# A nanobody against the putative aminoacrylate peracid reductase RutC

The starting design is a nanobody that sits on RutC using all three CDRs and part of its framework.

Target sequence: MSQRTLISSGSPFEKTAGYSRAVVDGEFVHVSGTTGYDYSTMKMPEDVGAQVVNALETIKGALAEAGCSLLDVVRARYYVTDRNNVETVFAILGEYFGDIRPAATMVICDLIKDEMKVEIEVTARTV

Starting nanobody: EVQLVESGGGLVQAGGSLRLSCVASGITLDKDLTAWYRQPPGNERDWVATIDPIDTHYADSVKGRFTVSRDNAKNTLYLQMNSLEPEDTATYYCWDRRHNIWGQGTLVTVSS

Numbering is sequential along each chain, not an antibody scheme. All structures and binding outcomes here are in silico predictions, not measurements.

In CDR1, L33 rests on target C68, while framework W47 covers target A64 and E65. From CDR2, P53 and I54 lean on target L71, and H57 meets target K60 and A64. Binder D55 pairs with K60 but also lies near the target's negatively charged E57. In CDR3, W95 lies over target G67, and R97 forms a salt bridge with target D72 while touching V127.

Each mutant is one nanobody edit to the incumbent, the best design so far.

## CDR1 and CDR3 at the target's G67–S69 loop

With L33P, predicted binding deteriorates versus the incumbent. Leucine reaches target C68, whereas the proline mutant cannot be placed reliably. Proline's shorter reach and constrained backbone could both matter.

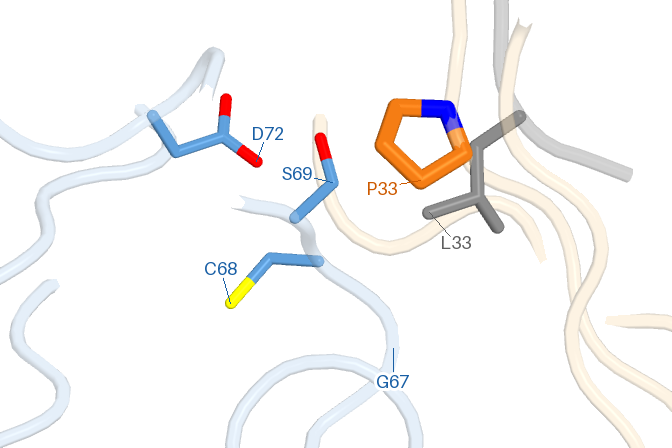
L33P beside target G67, C68, S69 and D72, with the old side chain gray, the new one orange and target residues blue. These views use one predicted model apiece and draw its polar contacts as dashes; the description keeps to bonds found in a majority of the models.

The W95L mutant is predicted to associate far less readily. Target G67 has no side chain, so the flat tryptophan ring can lie close to its backbone. Branched leucine probably covers that surface poorly, though the mutant's position is too uncertain to tell.

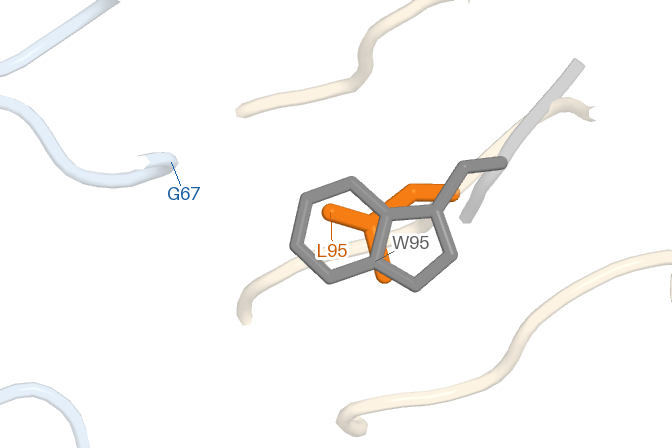
W95L near target G67.

R97H makes a much worse binder in the model. Arginine reaches target D72 and V127, while histidine is shorter and mostly neutral. Losing the salt bridge is a plausible cause, but no dependable complex emerges to confirm it.

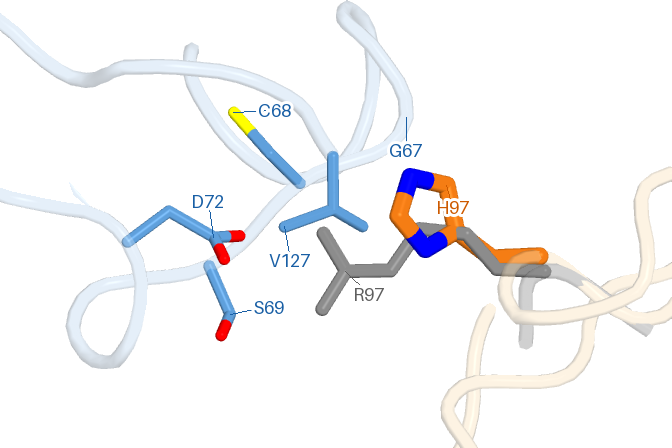
R97H overlaid on the incumbent's pose, with target G67, C68, S69, D72 and V127.

## CDR2 and the adjacent CDR1 contact

T50H weakens predicted binding. This CDR2 threonine only grazes target A64, and a histidine ring may be too bulky there. That is a guess, since the mutant's docking is unresolved.

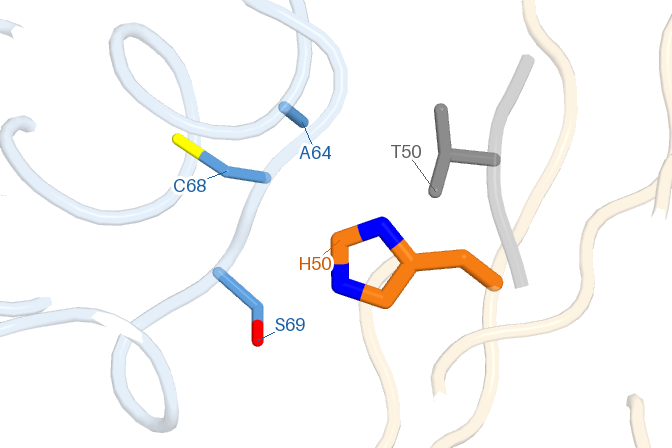
T50H near target A64, C68 and S69.

The H57T mutant is expected to associate far more readily and becomes the incumbent. Threonine keeps histidine's contacts with target K60 and A64. Meanwhile, binder I54 gains target I100, and binder D55 no longer sits close to target E57. The smaller side chain seems to let CDR2 settle against the helix with less charge repulsion.

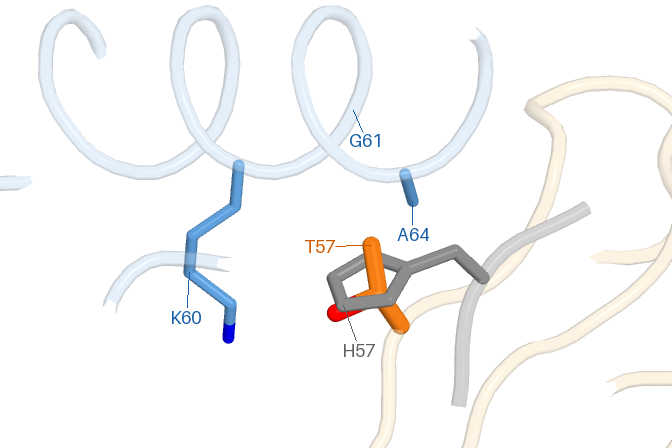
H57T with target K60, G61 and A64.

L33G, tested with T57 now in place, gives a far worse predicted binder. Glycine removes the side chain that meets target C68 and may loosen the backbone too. The model finds no convincing placement for it.

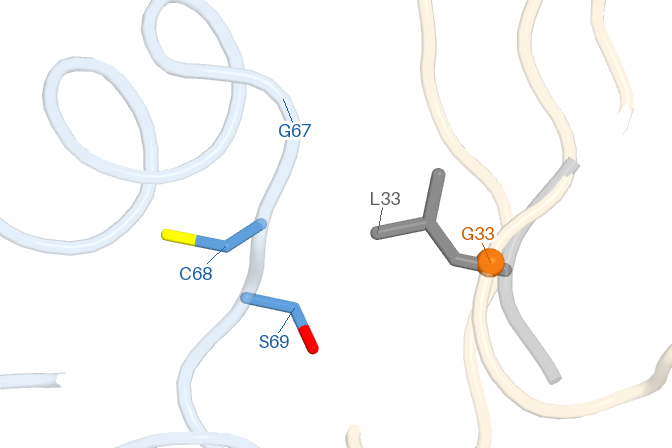
L33G overlaid on the incumbent's pose, with target G67, C68 and S69.

With D55E, computed binding deteriorates. Glutamate preserves the salt bridge to target K60 and adds some packing against it, so the contacts do not explain the decline.

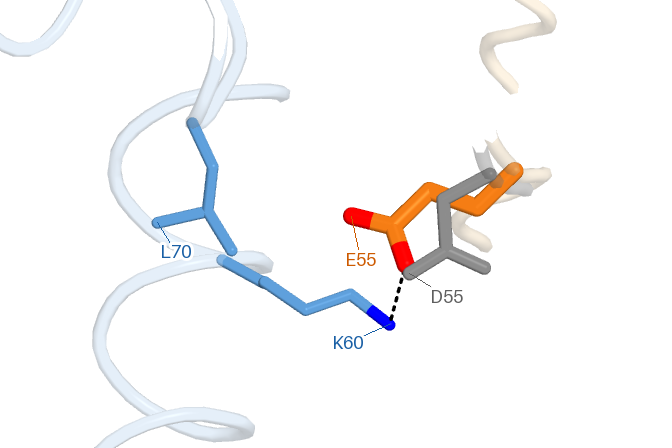
D55E with target K60 and L70.

The P53F mutant is predicted to associate less readily. Phenylalanine touches target L71 just as proline does, and binder R97 even gains a hydrogen bond to the backbone of target T126. Proline may help shape CDR2 in a way these contacts don't reveal.

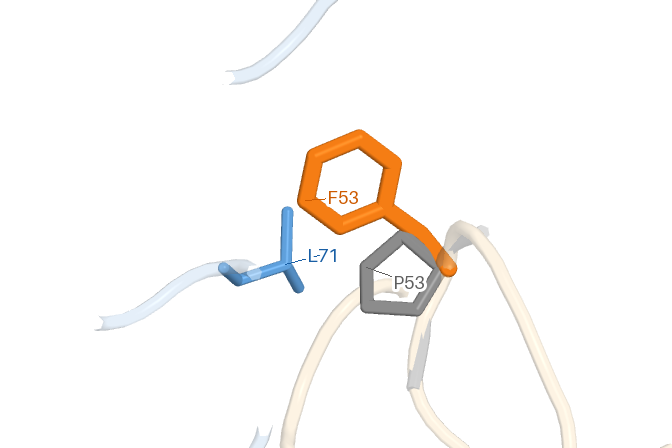
P53F beside target L71.

L33V is modelled as a much worse binder. Valine loses leucine's contact with target C68 and merely brushes G67. Binder T50 now presses against target A64 and hydrogen-bonds to its backbone, but binder I54 loses target I100 and binder T57 loses target K60. Shortening this side chain apparently shifts the fit of CDR2 as well.

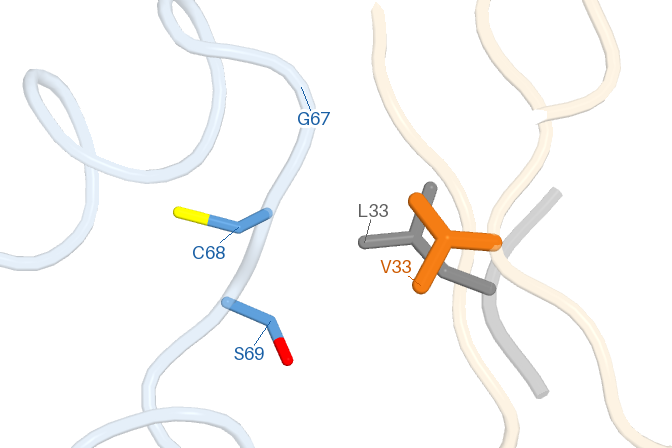
L33V with target G67, C68 and S69.

## CDR2 around target K60

D55F improves predicted binding greatly, and this mutant takes over as incumbent. Aspartate offers a salt bridge to target K60, whereas phenylalanine nestles among K60, L70, L71, Y96 and I100. Binder T56 also gains a backbone hydrogen bond to K60, although binder I54 gives up I100. Filling this largely hydrophobic pocket, which includes the lysine's hydrocarbon stem, seems worth more than the charge pair.

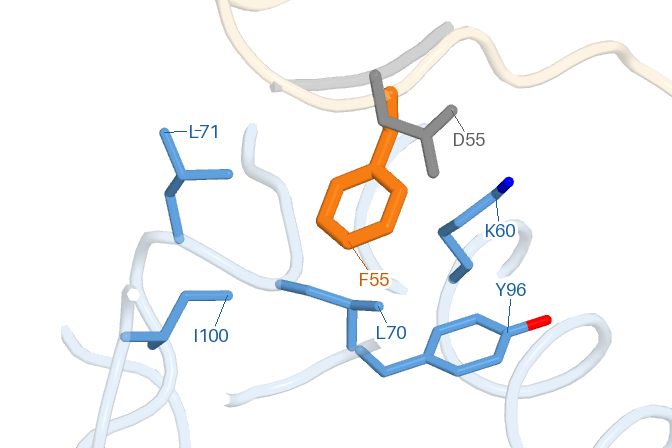
D55F with target K60, L70, L71, Y96 and I100.

The T56W mutant, built on T57 and F55, is expected to associate less readily. Its backbone hydrogen bond to target K60 survives, but the large ring finds no new partner and binder F55 loses target L71. The added bulk may disturb its neighbour's seating.

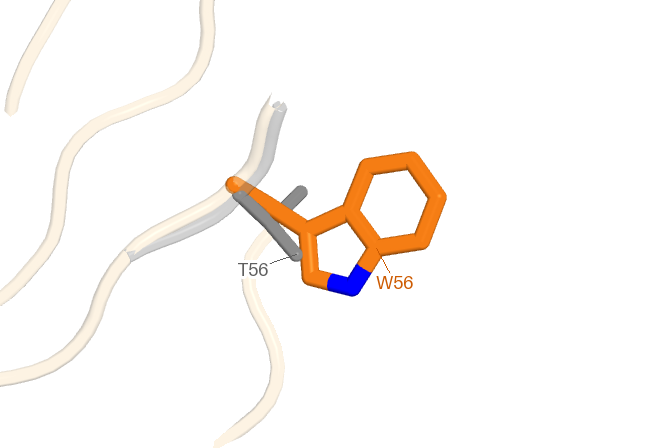
T56W, with no target residue close enough to be drawn.

F55V yields a far worse predicted binder. Where phenylalanine fills the pocket, valine makes only glancing contact with target S69 and L70, and binder P53 comes away from target L71. Hydrophobicity alone looks insufficient without the size to reach in.

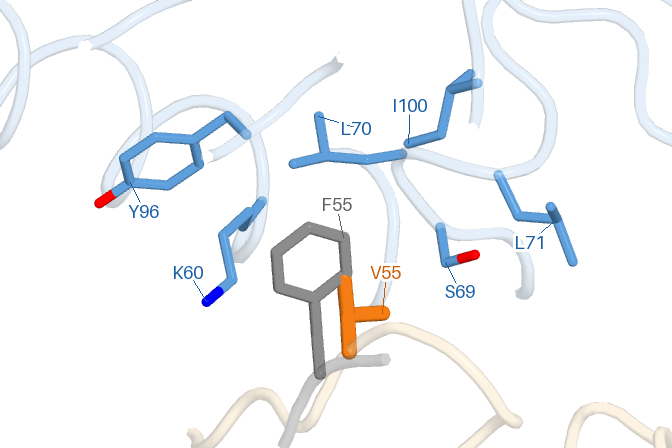
F55V with target K60, S69, L70, L71, Y96 and I100.

With T57H, which restores the original residue, modelled binding deteriorates sharply. Histidine still meets target K60 and A64, but binder F55 loses target L71 and binder T56 loses its hydrogen bond to K60. Threonine is thus favored with either aspartate or phenylalanine at 55, probably because it leaves room for the rest of the loop.

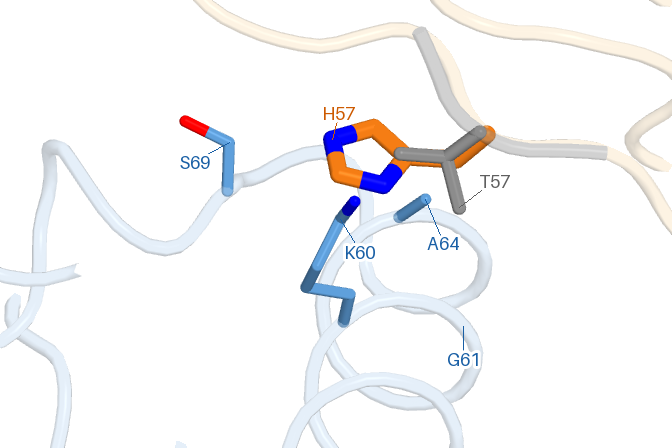
T57H with target K60, G61, A64 and S69.

## Contacts along the target's C68–D72 stretch

The D52N mutant is predicted to associate far less readily. This CDR2 aspartate hydrogen-bonds to target S69 and touches L71. Asparagine is about the same size but neutral, with a donor replacing one acceptor oxygen. That suggests the carboxylate matters, although the mutant's geometry is too uncertain to show how.

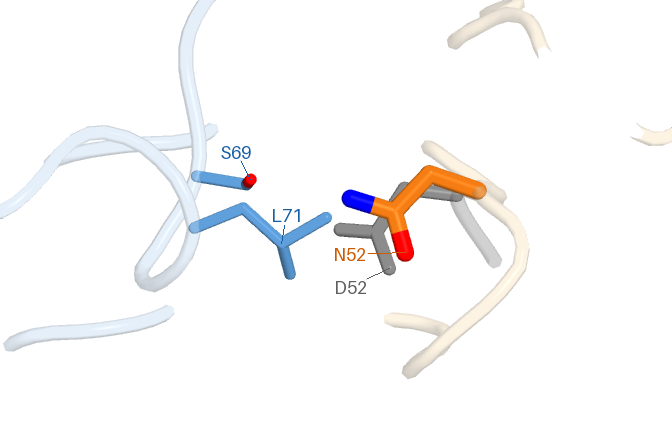
D52N overlaid on the incumbent's pose, with target S69 and L71.

F55W comes out as a worse binder in the model. Tryptophan retains target K60, L70, Y96 and I100 but misses L71. The pocket appears to accept the larger ring while fitting phenylalanine more closely.

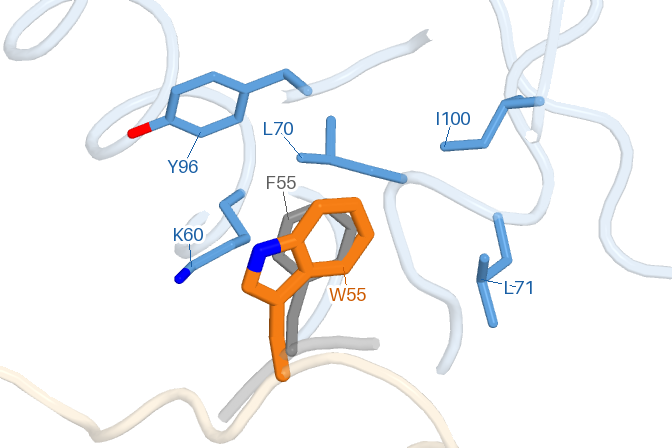
F55W with target K60, L70, L71, Y96 and I100.

R97N sharply reduces predicted binding. In the incumbent, arginine pairs with target D72 and hydrogen-bonds to the backbone of G67, whereas the asparagine mutant has no trustworthy bound arrangement. Like histidine, asparagine lacks the reach and stable positive charge that this site seems to need.

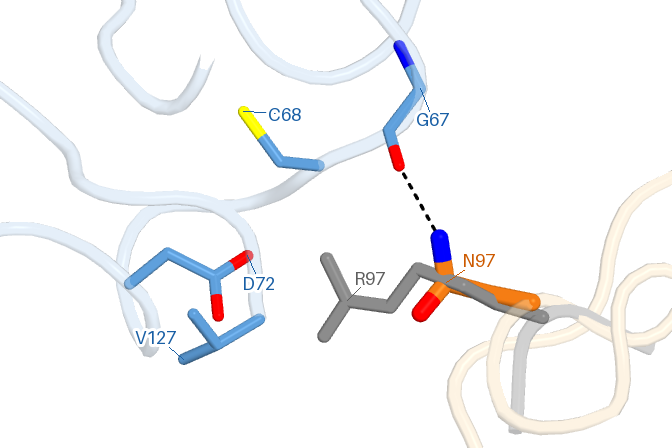
R97N with target G67, C68, D72 and V127.

The L33F mutant is expected to associate far less readily. Leucine now touches target C68 and S69. Phenylalanine keeps both and adds G67, but binder W95 loses its own contact with G67. The ring probably crowds the tryptophan, so the extra contact comes at a cost.

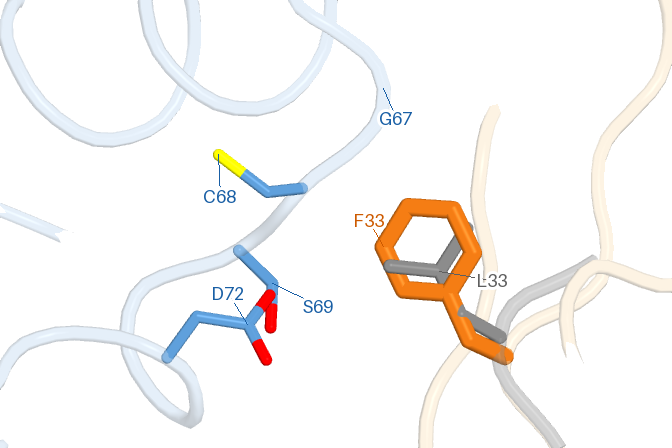
L33F with target G67, C68, S69 and D72.

## The whole interface

The best design overall carries H57T and D55F. It is predicted to bind far better than the start, with a confidently modelled interface.

Final nanobody: EVQLVESGGGLVQAGGSLRLSCVASGITLDKDLTAWYRQPPGNERDWVATIDPIFTTYADSVKGRFTVSRDNAKNTLYLQMNSLEPEDTATYYCWDRRHNIWGQGTLVTVSS

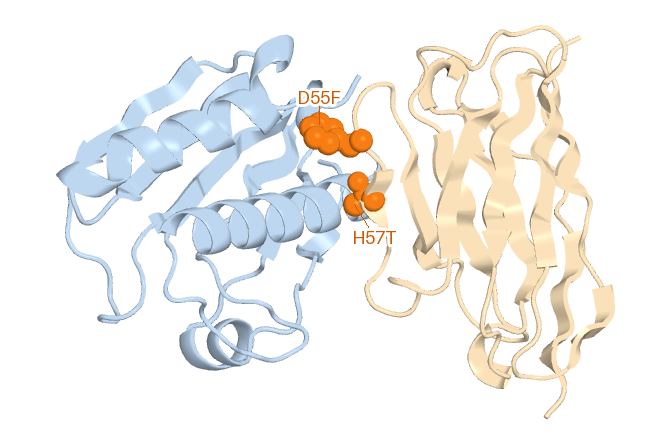
The final complex, with the target pale blue, the binder pale orange and the side chains that differ from the start as orange spheres.

Against RutC, the predictions favor an aromatic ring at binder position 55, in the pocket of target K60, L70, L71, Y96 and I100. Phenylalanine does best, while tryptophan, valine and the acidic residues fall short. Nearby, they favor compact threonines at 50, 56 and 57 over the rings tried there, and proline over phenylalanine at 53.

Along the target's G67–D72 stretch, the model prefers binder L33 against C68 and S69, the flat ring of W95 over G67, the carboxylate of D52 at S69, and the long, positive R97 at D72. Binder W47 and I54 also make contacts, but neither is tested.

The predictions argue against neutralizing binder D52 or R97, shrinking W95, making L33 smaller or larger, or adding bulk that unseats a neighbouring contact.